The target was ABC-three component system middle component 1 from Gammaproteobacteria, possibly just one domain of it. Its site combined a largely nonpolar stretch (L139, F145, Y158, A162, F165, I166) with a more polar region around R40, N80, D82, E106, K113 and Y115.

Target sequence: MLSDFINDAILEHSFVLVEQQYEDYNNLLFYKKELGEFQRYVITISLDEMIDALDVDVIHDKVLNYTPDNLLASPAFSKNTDLIVLLKLDNLANYKKLEEIIFSIEENPYHFKKYVLYYTEDELSFIAGKKFIDIKEILNDHAEFINYKSYPLKPCIYNMVARIFIKIPFLIMPALKKRFDTS

The starting design was a 73-residue minibinder that met this site mainly through its second and third helices.

Starting sequence: MSNLEEYRKMTEEELVKEFQRLLKIAEEVFEKREKRYEENGPNGSEEDKEYRSSMREIGDGLFEVLEVHSQKS

Structure prediction before any mutation:
């Protein structure tokens, strides 16, 4: 699932999963990372366009209602938080209809910085059993790119990964521990 | 701003290089943001706006390269 791929990437960047108060709600996950005097937070929420309202106030209410009490009590929690909305579309063409709503969610100034990563079930096959580093290596294969063709509205690995690169900043870079080893 | 007219003049090999160039720039923009965050804490609103604008511009380029590449015969 896309959430598993994203969760693995978050953990690779030294975030730690925060214990949830409601174990039966797996669509909303909370992560924290210590940065010296600061704490940084990432929240992932998984939505489906056929089930869930794509409305910034509804999203905010759901996130805040399920936020563990110890995170709510943390100074500057919302200021230090990135919210990643994983939005499953029934068909990639549906993005055209949702484009304005998605943009308004991302540009909304309240509570959290927000990023909406949309995807389709068909696109999940591109990342099945892969880590981000494996996909990045595929994208850097010059011969593979030259032979690749896509059509508008068709799933393709390059389009999906470009969306990930732009929307989810921590997936672009390797884990902090590995970067220290290069000195 | 759209780069479609420029990209349509490129060969497939030039489009691959442009795609890889844009990915590299995205990595650099993100790395700079993360280093600043680690040193100074949360970005201010102006810094966040600049970051988002840069990433949006890079993203537009990536998607336009793919669109033009798909149209090459």
């Amino acid at each position: 699932m896309l959430s598993d791929f994203i969760n693995d990437a978050i953990l690779e960047h030294s975030f730690v999963l925060v214990e949830q108060q409601y174990e039966d709600y797996n669509n909303l996950l909370f992560y924290k990372k210590e940065l010296g005097e600061f704490q940084r937070y990432v929240i992932t929420i998984s939505l489906d366009e056929m089930i869930d309202a794509l409305d910034v106030d509804v999203i905010h209410d759901k996130v805040l209602n399920y936020t563990p009490d110890n995170l709510l009590a943390s100074p500057a929690f919302s200021k230090n938080t990135d919210l990643i909305v994983l939005l499953k579309l029934d068909n990639l063409a549906n993005y055209k209809k949702l484009e304005e709503i998605i943009f308004s969610i991302e540009e909304n100034p309240y509570h959290f910085k927000k990023y909406v990563l949309y995807y389709t079930e068909d696109e999940l096959s591109f990342i099945a059993g892969k880590k981000f580093i494996d996909i990045k290596e595929i994208l850097n294969d010059h011969a593979e790119f030259i032979n690749y063709k896509s059509y508008p509205l068709k799933p393709c690995i390059y389009n999906m990964v470009a969306r990930i690169f732009i929307k989810i900043p921590f997936l672009i870079m390797p884990a902090l521990k590995k970067r220290f080893d290069t000195s | 701003m759209s780069n479609l007219e420029e990209y349509r003049k490129m060969t497939e090999e030039e489009l691959v290089k442009e795609f890889q160039r844009l990915l590299k720039i995205a990595e650099e923009v993100f790395e700079k943001r993360e280093k600043r965050y680690e040193e100074n804490g949360p970005n201010g609103s102006e810094e966040d706006k600049e970051y988002r604008s840069s990433m949006r511009e890079i993203g537009d380029g990536l998607f336009e390269v793919l669109e033009v590449h798909s149209q090459k015969s």

All structures and binding effects here were computed, and none was measured.

## Step 1: L62Q

The L62Q variant's predicted affinity sank far below the starting design's. Binder L62, in helix 3, had rested against target A162 and I166, and with glutamine no reliable complex emerged. A polar amide probably suited that greasy surface poorly.

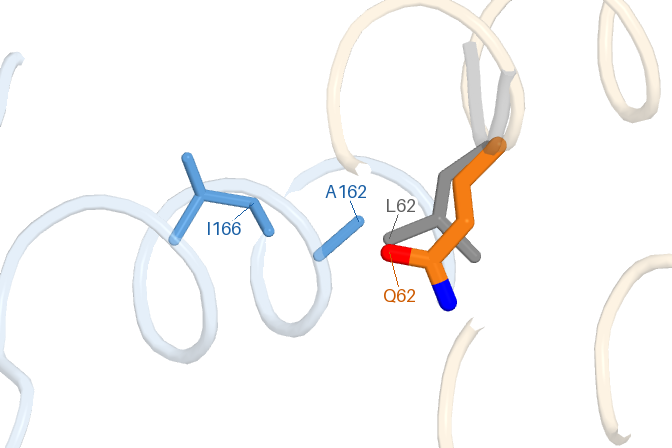
L62Q overlaid on the earlier pose near target A162 and I166, with the old side chain gray, the new one orange and target residues blue. In every panel, a dashed line is a polar contact in that particular model; the text follows the consensus of the predictions, so the two can differ.

## Step 2: E38A and D48H

Modelled with the target, the E38A/D48H variant seemed a much stronger binder, and it became the best design so far. In helix 3, binder D48 had lain against target K113. Histidine kept that contact, added target Y115 and hydrogen-bonded to the backbone of target E106. In helix 2, binder E38 had touched target L35, whereas alanine only grazed target R179. Histidine's added contacts offered a plausible explanation, but neither mutation was tested alone.

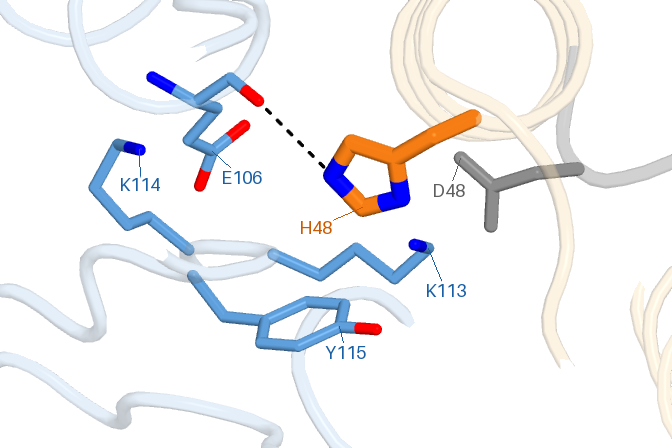
D48H beside target E106, K113, K114 and Y115.

## Step 3: K49R and G59W

Following K49R and G59W, predicted binding was sharply reduced. In helix 3, binder K49 had contacted target E107 and binder G59 had just brushed target I166. The variant found no convincing pose. Tryptophan may have been too bulky for glycine's space, though the arginine could also have contributed.

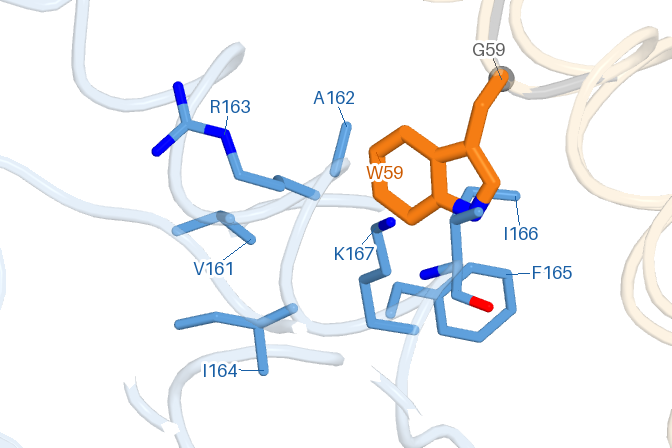
G59W superimposed on the earlier pose, near target A162, F165 and I166.

## Step 4: V16F

V16F had essentially no net effect on predicted binding and was not kept. Binder V16, in helix 2, had touched target H142, F145 and I146. Phenylalanine gave up I146 and reached target N140 and D141, while binder L66 lost target F145. The ring apparently traded contacts without improving the fit.

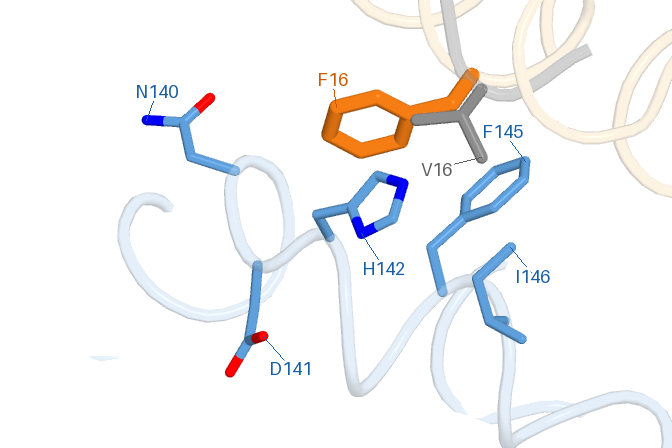
V16F among target N140, D141, H142, F145 and I146.

## Step 5: L62F

With L62F, predicted affinity fell below that of the best design so far. Phenylalanine touched target A162 as well as leucine's partner I166, but neighboring binder F63 lost A162. Together with the glutamine result, this suggested that the position needed a nonpolar side chain of about leucine's size.

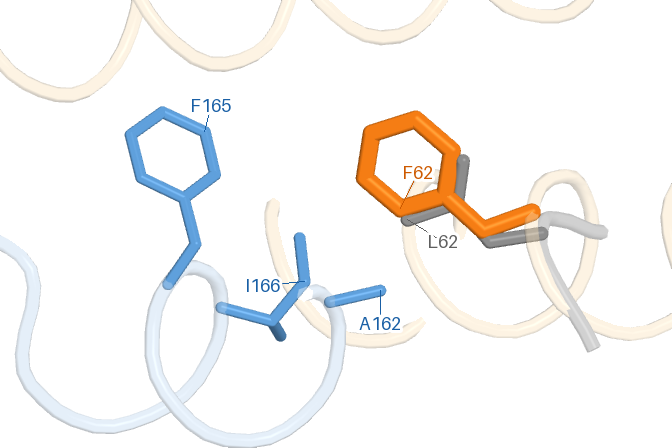
L62F against target A162, F165 and I166.

## Step 6: L23H and A38K

The modelled L23H/A38K variant looked a much weaker binder. Binder L23, in helix 2, had nestled against target L139 and F165, and histidine held only L139. Lysine at binder position 38 found no lasting partner. A polar ring on that nonpolar patch was a likely cost, although the two effects could not be separated.

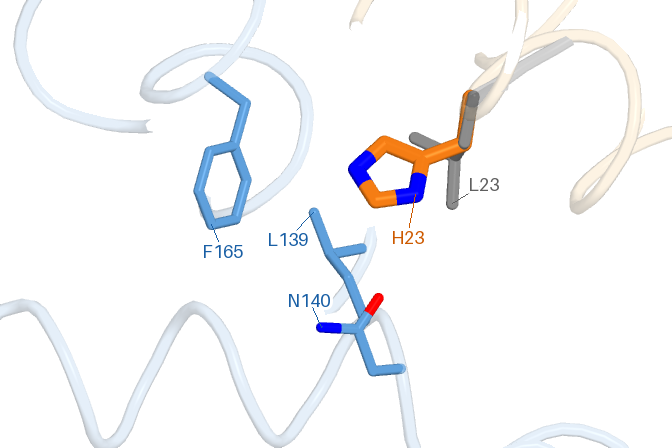
L23H near target L139, N140 and F165.

## Step 7: L66F

After L66F, computed binding dropped steeply. Phenylalanine in helix 3 kept leucine's contacts with target F145, Y158 and N159 and added C156. Over in helix 2, however, binder F19 lost target L139, binder L23 lost target F165, and binder E27 lost its salt bridge to target K136. The larger ring may have levered that helix away.

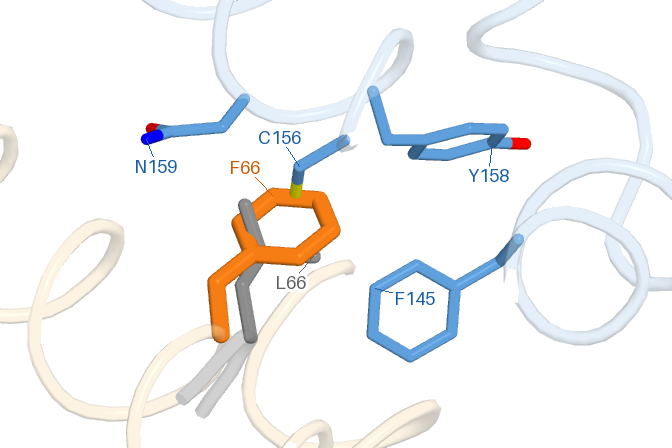
L66F among target F145, C156, Y158 and N159.

## Step 8: Y37L

Y37L brought a large predicted impairment. Binder Y37, in helix 2, had lain against target R40 and hydrogen-bonded to target N80, while leucine hardly reached either. Tyrosine's flat ring and hydroxyl probably suited this polar region in ways an aliphatic side chain could not.

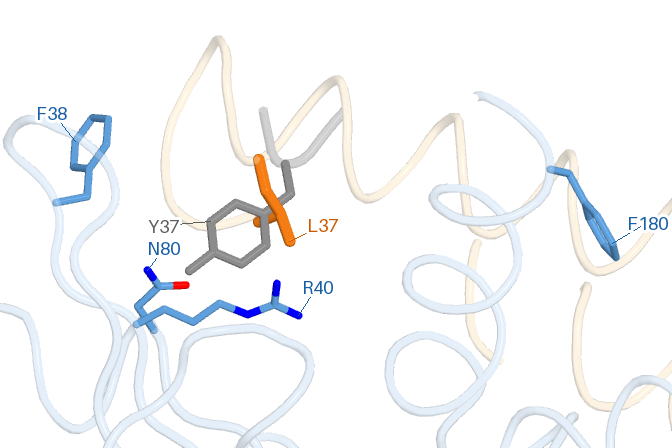
Y37L beside target F38, R40 and N80.

## Step 9: L23S

The L23S variant's expected affinity fell far short of the best design so far. Where binder L23 had covered target L139 and F165, serine yielded no dependable complex. It was presumably too small and polar for that patch.

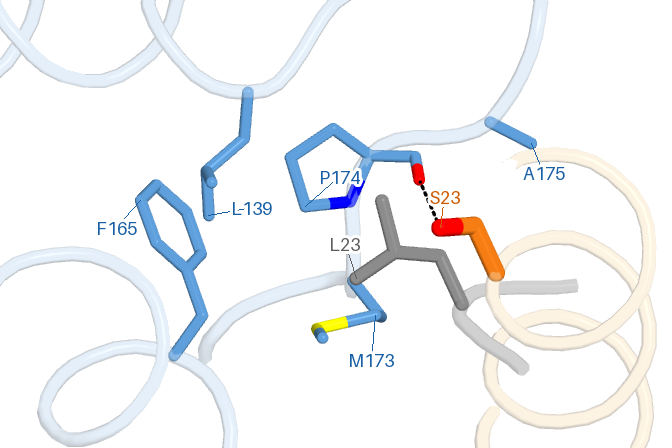
L23S near target L139, F165 and M173.

## Step 10: L23V

In the modelled complex, the L23V variant appeared a stronger binder, and it became the best design so far. Valine kept target F165 but let go of L139, and binder R56 gained packing against target E107. A compact nonpolar side chain may have let the helices settle better, though the contacts did not clearly explain the gain.

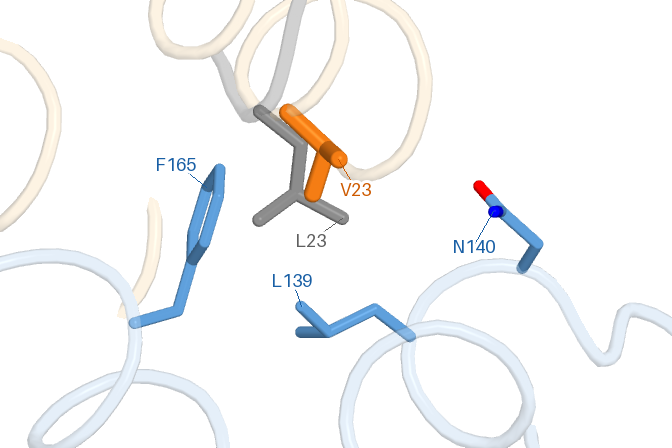
L23V next to target L139, N140 and F165.

## Step 11: V23I and H48D

Following V23I and H48D, predicted binding was greatly weakened. Isoleucine regained target L139 alongside F165. Aspartate kept target K113 but lost Y115, and binder Y37 lost its hydrogen bond to target N80. The result fitted a useful role for histidine at binder position 48, but isoleucine's extra bulk might also have hurt.

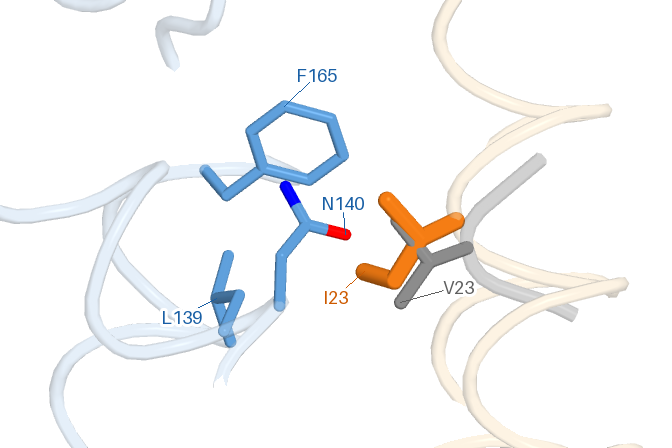
V23I facing target L139, N140 and F165.

## Step 12: E34A and K49P

Changing the binder by E34A and K49P severely impaired predicted binding. Binder E34, in helix 2, had formed a salt bridge with target R40 and touched target L176. Alanine instead met target F170 and I172 in a shifted pose, with binder V23, A26 and E27 all leaving target F165. Proline lost lysine's faint contact with target E107. The missing charge, a proline distorting helix 3, or both could have been responsible.

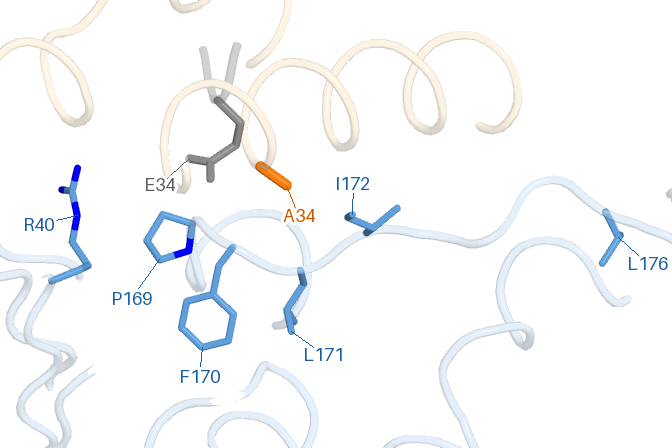
E34A with target R40, F170, I172 and L176.

## Step 13: R33H and E34R

Predicted affinity with R33H and E34R sank well below that of the best design so far, a large loss. Binder R33, in helix 2, had made a salt bridge with target D82 and a hydrogen bond to target Y115, and histidine held no stable contact. Arginine at binder position 34 lost the bridge to target R40 and touched target S183 instead. Breaking both charge pairs probably outweighed any relief from binder R33's closeness to the positive target R40.

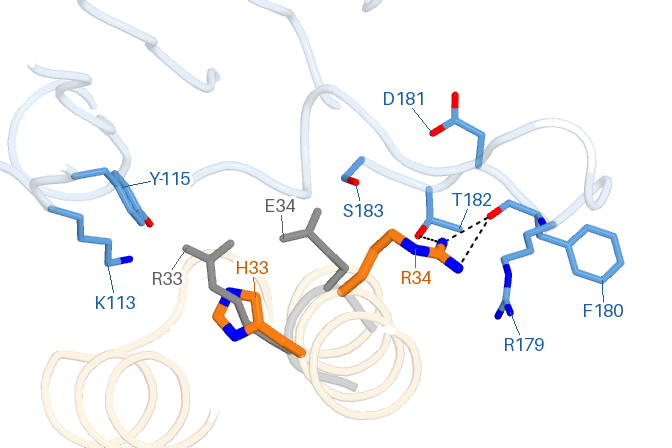
R33H and E34R with target K113, Y115 and R179 through S183.

## Step 14: E27Q and L66A

The E27Q/L66A variant was modelled as a far weaker binder. Glutamine kept target M173 but lost glutamate's salt bridge to target K136 and its contact with target F165. Alanine retained only target Y158, giving up F145, Y148 and N159. Either the neutralized charge or the underfilled space could have explained the drop.

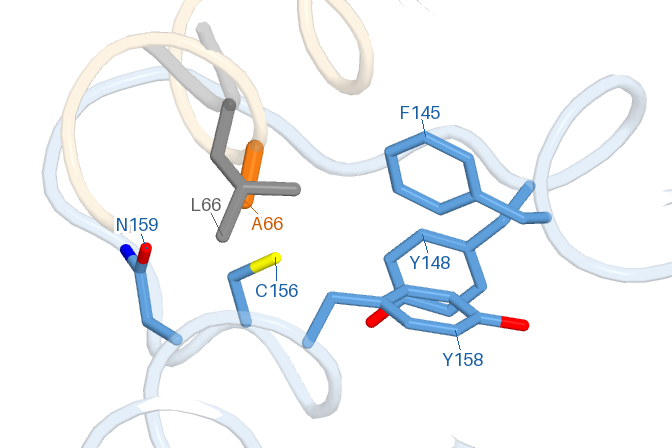
L66A facing target F145, Y148, Y158 and N159.

## Step 15: F63V and L66E

After F63V and L66E, predicted binding fell drastically, and no trustworthy pose remained. Binder F63, in helix 3, had covered target A162 and R163, while binder L66 had sat among target F145, Y148 and Y158. Shrinking one side chain and placing a charge against aromatic rings were both plausible causes.

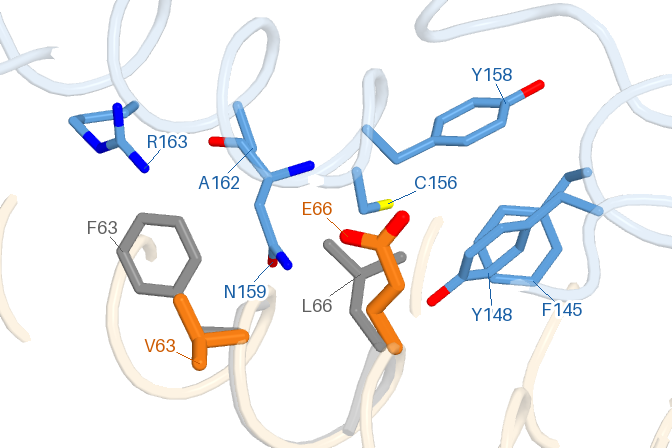
F63V and L66E overlaid on the earlier pose, near target F145, Y148, Y158, A162 and R163.

## The final design

The best design overall carried L23V, E38A and D48H. It had a confidently modelled interface and was predicted to bind far better than the start.

Final sequence: MSNLEEYRKMTEEELVKEFQRLVKIAEEVFEKREKRYAENGPNGSEEHKEYRSSMREIGDGLFEVLEVHSQKS

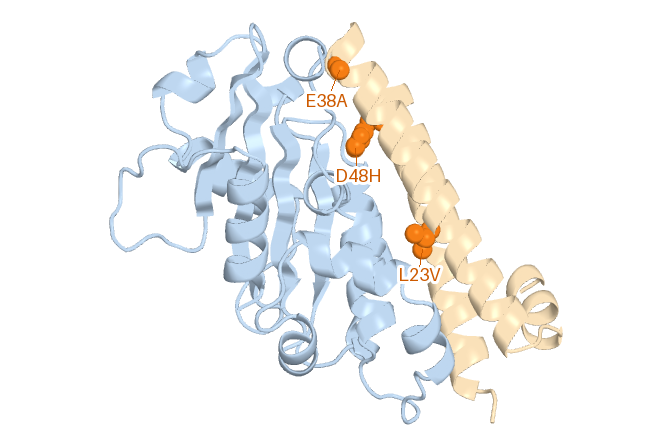
The final complex, with the target pale blue, the binder pale orange and side chains changed from the start as orange spheres.

## What this target wants

The predictions favored closely sized nonpolar side chains on the binder: valine at 23 against target F165, leucine at 62 against target I166, and leucine at 66 among target F145, Y148 and Y158. Binder F19, F30 and F63 extended that surface, though none was changed alone.

In the polar region, they favored binder Y37 against target R40 and N80. Less certainly, because these were changed only in pairs, they favored H48 beside target K113 and Y115, alanine at 38, and the salt bridges from binder E27, R33 and E34 to target K136, D82 and R40, respectively.

The predictions argued against polar side chains at binder positions 23, 62 and 66 and against phenylalanine at 62 or 66, though position 16 tolerated it. Tryptophan at 59 and proline at 49 also looked risky. A larger side chain that touched more of the target often cost contacts elsewhere, so the predictions favored fit over bulk.